# Side-chain changes in a minibinder against a response regulator

The target is a response regulator from Erythrobacteraceae, or possibly one domain of it.

Target sequence: MNSEAMLRDLSVLIVEDEFIVAVGLENTFRNAGASDVTVIGNIADAWDAVRSTRFDFALLDIRLPDGYSFPLAMNLMAQEVPVVIHSGHAEIYHSARLPGIIFCPKPATPAEIVHASFKAIQFNGISKTAHLQETLH

Starting minibinder, 70 residues: MSEEDKIGTSAAQPKGFTKEERAAVPALLKEAFDEARAIVRKEKSREGQRKAFLKIVRAFVKKQKKKKKR

In silico complex, binder last:
Amino acid sequence: MNSEAMLRDLSVLIVEDEFIVAVGLENTFRNAGASDVTVIGNIADAWDAVRSTRFDFALLDIRLPDGYSFPLAMNLMAQEVPVVIHSGHAEIYHSARLPGIIFCPKPATPAEIVHASFKAIQFNGISKTAHLQETLH
Amino acid sequence: MSEEDKIGTSAAQPKGFTKEERAAVPALLKEAFDEARAIVRKEKSREGQRKAFLKIVRAFVKKQKKKKKR
């Protein structure tokens, strides 16, 4: 599949409190084919959205006005929703030890964001975890 | 009842952008990210930030059209 269709027809959740960054991310995912992009600026509203809508993929910042996104990320992982953490706080990400989540540091190009997202979807979107774990020891 | 509102019931979605305005966003952010960021951050509400950003996008589109005329 070419990059224009990598995220086609997917419902994407973006949790990012900084408006200008969120606008750039939304544009990036829509250009990659996402049909439904939901952008939310805080953790409380993100929980509401996760309870009412099934997302195919989520991209989360680490720090938001009402706390850290780790509990939300862990809940999404438990529901087998692929997650990318997109943040400038690599040290916080590494200390949290979030297995199975892809980290995409800020800043990142649109291509880097799309590829990280696609990798997360392929890794966690089906029962491929058993094959990957066997290979990635 | 508006069918167009069913798809994106998110407070953060930039409603009201034209196709031309959306197409200009990548170039705007490449050229003026820090400046646009500083302006938008002054607004405390999501709606205010959206309106401030729309003004910036419209000015940018107008500037690009002026360059093409020359």

The site centres on a target helix bearing hydrophobic F19, I20 and V23, followed by polar E26, N27 and R30. Beside it lie an acidic loop with D17 and E18, and a strand with T38 and V39.

All structures and binding effects described here are computed, and none is measured.

## Q to I at position 13, F to Y at position 33

With binder Q13 changed to isoleucine and F33 to tyrosine, the variant is predicted to bind better, and both changes are kept. Position 13, in helix 1, only grazes target E26 before and after. In helix 3, F33 rests against target I20 and V21, while Y33 retains just I20. These contacts do not explain the gain, and this variant cannot separate the two changes.

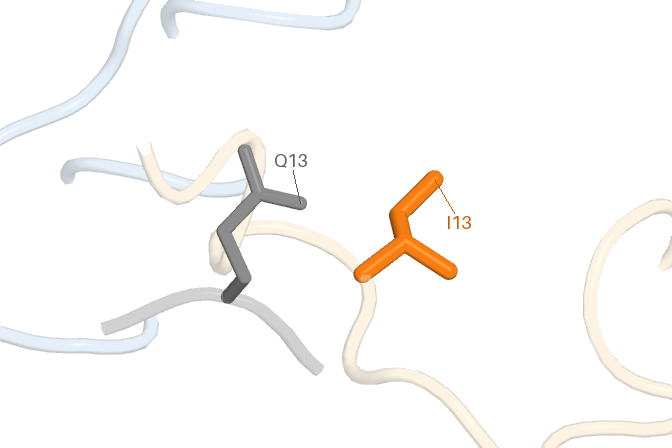
Q to I at position 13, with the old binder overlaid on the new pose, the old side chain gray and the new orange; target residues, blue in other close-ups, are too distant to appear. Each close-up shows one of several predicted models, with close polar atoms joined by dashes; the text counts only contacts that most of the models share.

## L to H at position 29

Histidine in place of binder L29 is expected to hurt greatly, so leucine stays. L29, in helix 2, lies against target V23 and N27, whereas the variant has no reliable docking arrangement. A polar ring probably suits the valine surface less well than leucine does.

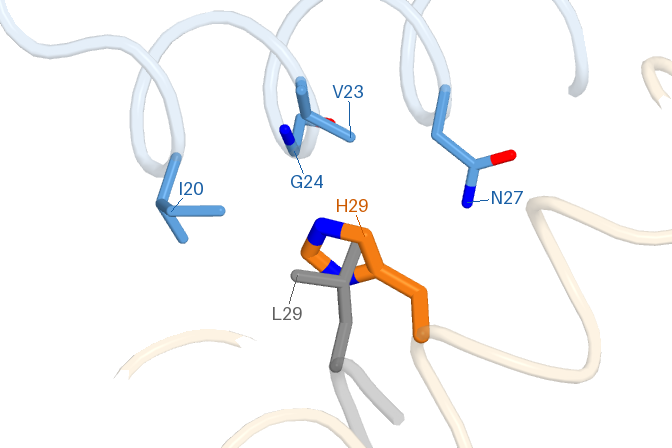
L to H at position 29, with target I20, V23, G24 and N27.

## A to K at position 36

Changing binder A36 to lysine is disfavored by the calculation, and alanine is retained. A36, in helix 3, just brushes target I20; with lysine, the binder's placement becomes uncertain. A long, charged side chain may fit poorly beside this hydrophobic residue.

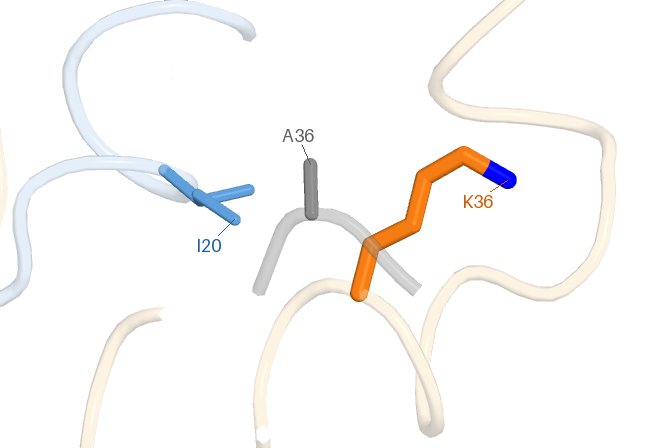
A to K at position 36, with target I20.

## R to F at position 46

Replacing binder R46 with phenylalanine gives a variant predicted to bind more tightly, which becomes the best design so far. The arginine, in helix 4, only skims target D17, F19 and G41, while the ring packs against them. Binder Q49 also gains a hydrogen bond to the target F19 backbone, though binder V40 loses its F19 contact. A rigid, flat ring plausibly fills this space better than a flexible, charged chain.

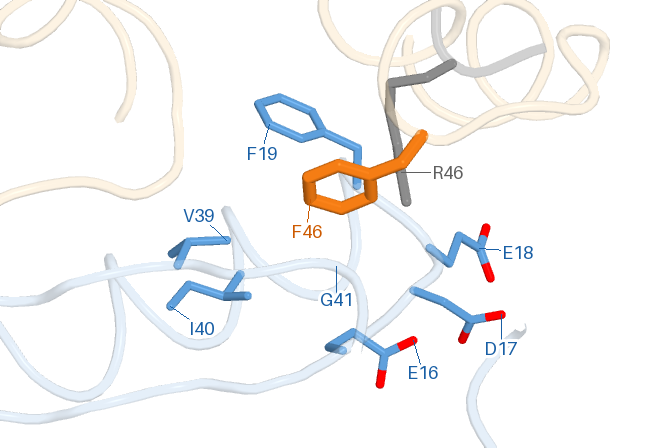
R to F at position 46, with target residues including D17, F19 and G41.

## Q to M at position 49

With methionine replacing binder Q49, the design is expected to be a much weaker binder, and the change is dropped. Both side chains reach target F19 from helix 4, but methionine lacks the amide that hydrogen bonds to its backbone. The binder also shifts, and its L29 leaves target V23 and N27. The hydrogen bond may therefore help orient the whole binder.

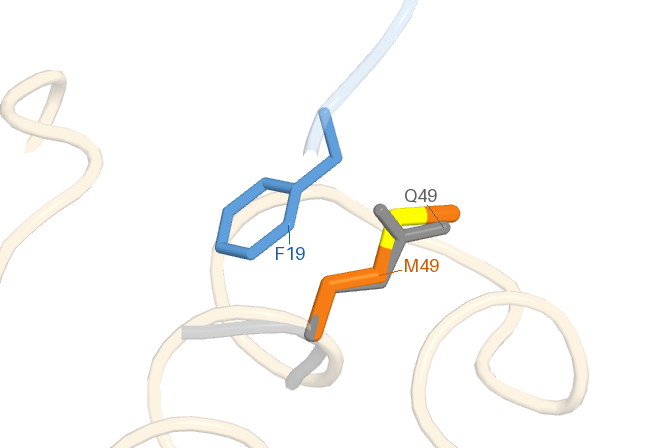
Q to M at position 49, with target F19 and the old binder overlaid on the new pose.

## A to L at position 11

Leucine in place of binder A11 leaves predicted binding about the same and is not adopted. The alanine, in helix 1, has no lasting target contact, while leucine reaches target V39. An added hydrophobic contact need not bring a gain.

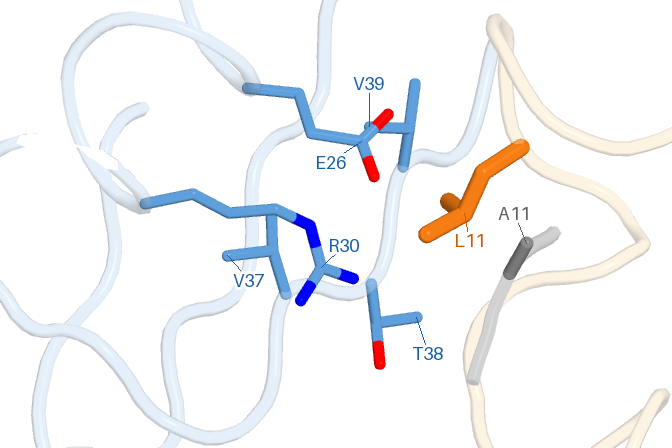
A to L at position 11, with target residues including T38 and V39 and the old binder overlaid on the new pose.

## F to K at position 53

The variant with lysine for binder F53 is predicted to bind far worse and is set aside. From helix 4, the ring covers target F19, I20 and V23; with lysine, no dependable complex emerges. The likely cost is losing that cover while bringing a charge to a hydrophobic patch.

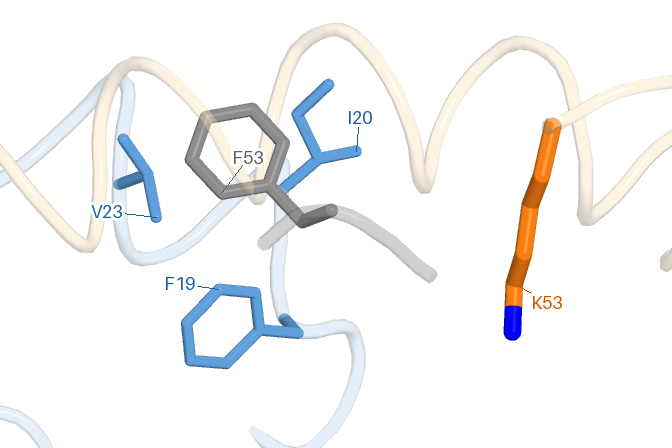
F to K at position 53, with target F19, I20 and V23 and the variant overlaid on the earlier pose.

## F to V at position 46

The calculation strongly disfavors changing binder F46 to valine, so phenylalanine remains. The ring spans target D17, F19 and G41, but the valine variant cannot be placed with confidence. Being hydrophobic seems insufficient here, as valine is probably too short to span that surface.

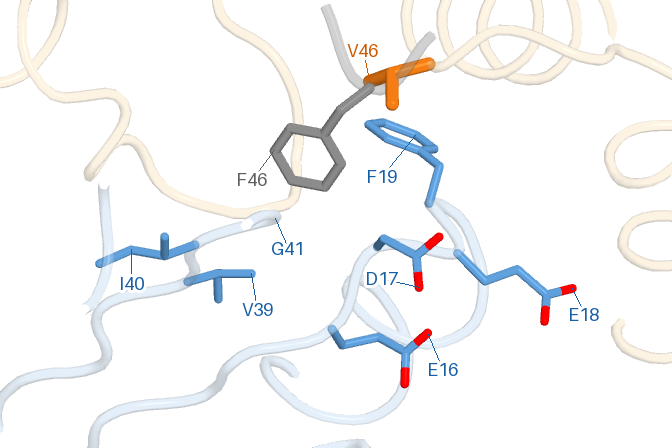
F to V at position 46, with target residues including D17, F19 and G41.

## A to M at position 12

Changing binder A12 to methionine makes little difference to predicted binding, and alanine stays. This helix 1 position trades a faint touch on target V39 for packing against V23 and E26. Binder S10 gains a hydrogen bond to target E26, while binder L29 loses target N27. The gains and losses may cancel.

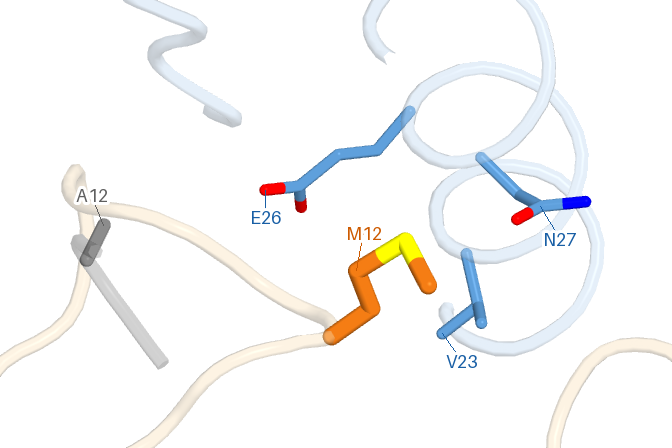
A to M at position 12, with target V23, E26 and N27 and the old binder overlaid on the new pose.

## A to M at position 11, R to N at position 37

Together, methionine for binder A11 and asparagine for R37 are expected to hurt badly, and neither is kept. A11 has no persistent contact, but R37, in helix 3, lies against target E18 and I20 and forms a salt bridge with E18. The variant has no well-defined binding position. Short, neutral asparagine cannot make that bridge, which is the likelier cause, although neither change is tested alone.

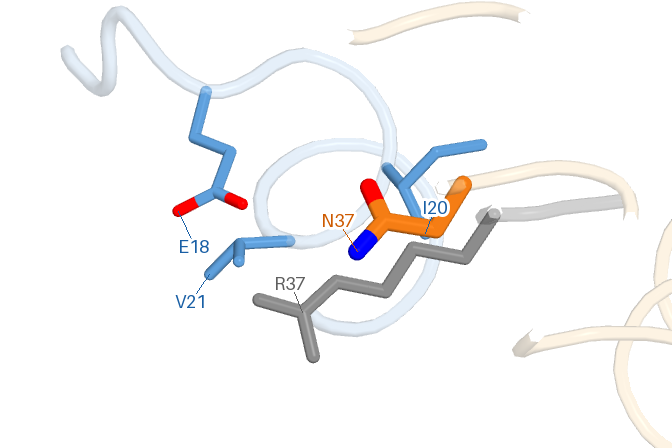
R to N at position 37, with target E18, I20 and V21.

## T to Y at position 9, Y to I at position 33

A variant with tyrosine for binder T9 and isoleucine for Y33 is predicted to bind much more weakly and is discarded. Position 9, in a loop, loses its light touch on target T38, and the packing of position 33 against target I20 dwindles to a graze. Losing the ring beside I20 may matter, but so may the added bulk in the loop.

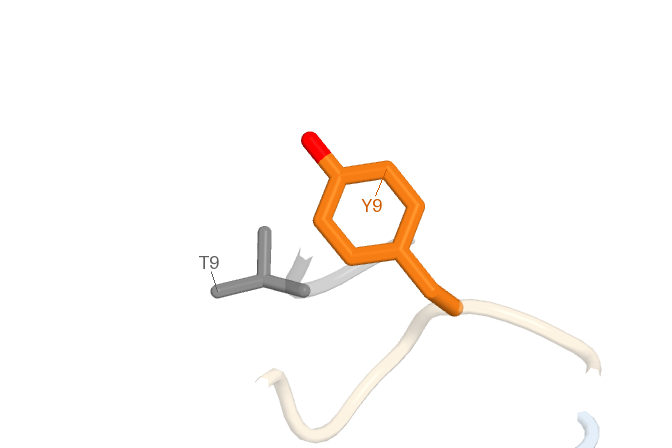
T to Y at position 9, with the old binder overlaid on the new pose and no target residue near enough to show.

## P to Y at position 14

With tyrosine replacing binder P14, the design is expected to be a stronger binder, and the change carries forward. Proline makes no steady contact, whereas tyrosine leans on target E26 and hydrogen bonds to it. This apparently outweighs binder L29 losing target N27. Removing proline may also steady helix 1.

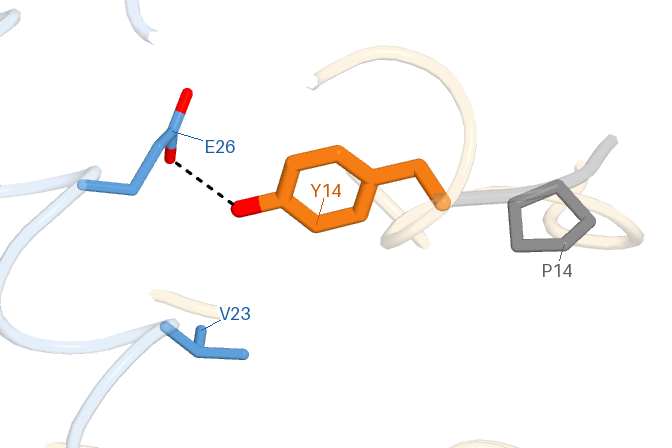
P to Y at position 14, with target V23 and E26 and the old binder overlaid on the new pose.

## Y to F at position 33

When binder Y33 reverts to phenylalanine, the variant is predicted to bind worse than the best design so far, so tyrosine stays. Either ring sits against target I20, but the binder moves. This comparison isolates the hydroxyl as useful in the present design, though no specific contact shows why.

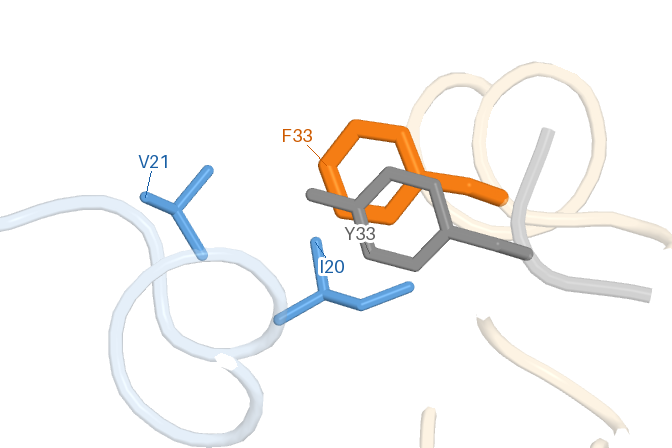
Y to F at position 33, with target I20 and V21.

## I to K at position 13

Lysine in place of binder I13 is disfavored by the calculation and is not kept. By now, I13 packs against target F19, E26 and V39. Lysine keeps F19 and V39 and forms a salt bridge with E26, but binder Y14 loses its packing there. The bridge may not repay that loss and the cost of putting a charge beside hydrophobic residues.

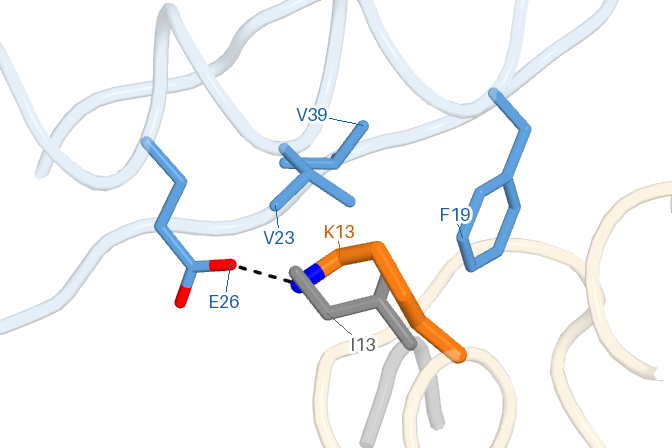
I to K at position 13, with target F19, V23, E26 and V39.

## T to S at position 9

Changing binder T9 to serine is expected to help, and this variant becomes the best design so far. Threonine brushes target T38 and V39, and serine only T38. Elsewhere, binder I7 gains packing against target D45 and binder V40 against target I20, while binder Q49 loses its packing against target F19. The benefit looks indirect, perhaps because a smaller residue lets the loop settle differently.

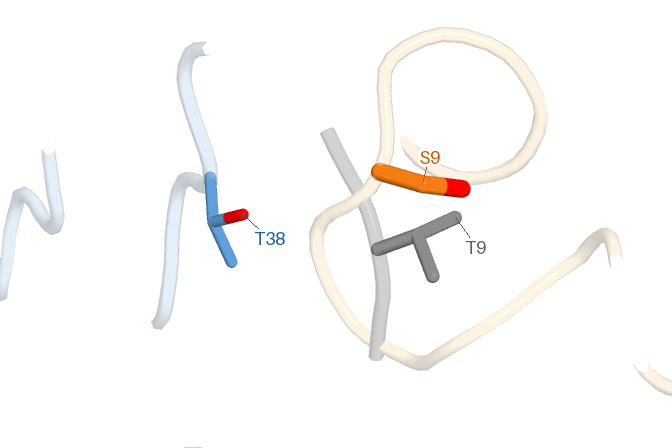
T to S at position 9, with target T38.

## F to Y at position 53

With tyrosine for binder F53, the variant is predicted to bind far more weakly, so phenylalanine is retained. Both rings contact target F19, I20 and V23. Binder F46 gains target V39 and binder Q49 regains F19, but the new contacts of binder I7 and V40 disappear. As with lysine, a polar group is probably costly on this hydrophobic patch.

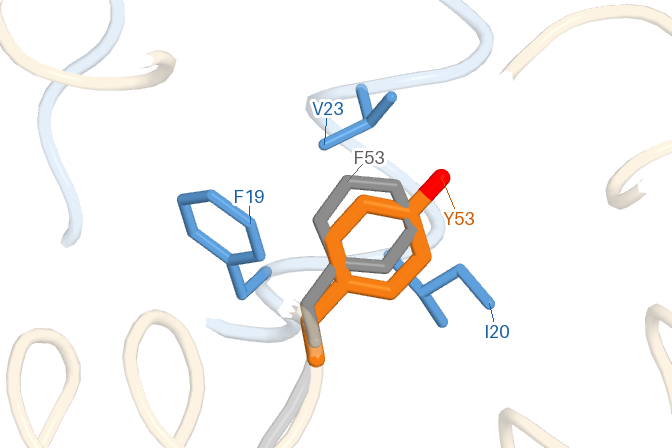
F to Y at position 53, with target F19, I20 and V23.

## The resulting design

The best design overall is predicted to bind far better than the start, and its interface is modelled with confidence. It carries T to S at position 9, Q to I at 13, P to Y at 14, F to Y at 33 and R to F at 46.

Final sequence: MSEEDKIGSSAAIYKGFTKEERAAVPALLKEAYDEARAIVRKEKSFEGQRKAFLKIVRAFVKKQKKKKKR

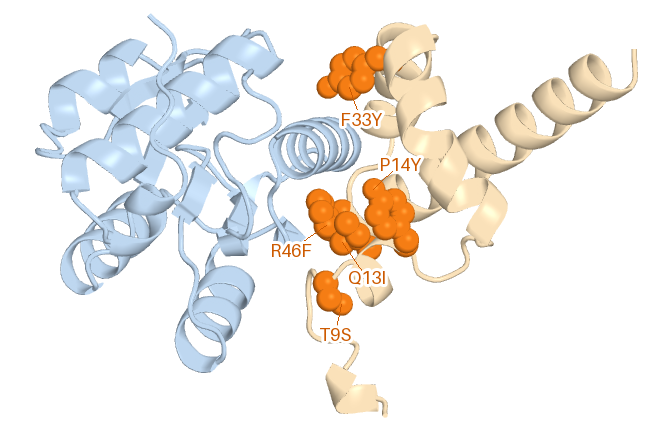
The final complex, with the target pale blue, the binder pale orange and side chains that differ from the start as orange spheres.

## What this target wants from a binder

The predictions favor hydrophobic cover over target F19, I20 and V23. On the binder, that means phenylalanine at 46 and 53, leucine at 29, tyrosine at 33, and isoleucine rather than lysine at 13.

Around that patch, the favored design supplies polar partners: binder Q49 for the target F19 backbone, Y14 for target E26, and R37 and R41 for target E18, though neither arginine is tested alone. Small residues are preferred at binder positions 9 and 36.

The predictions disfavor lysine at binder positions 13, 36 and 53, histidine at 29, a hydroxyl on the ring at 53, short valine at 46, and losing the amide at 49. Extra hydrophobic bulk at 11 or 12 brings no expected benefit.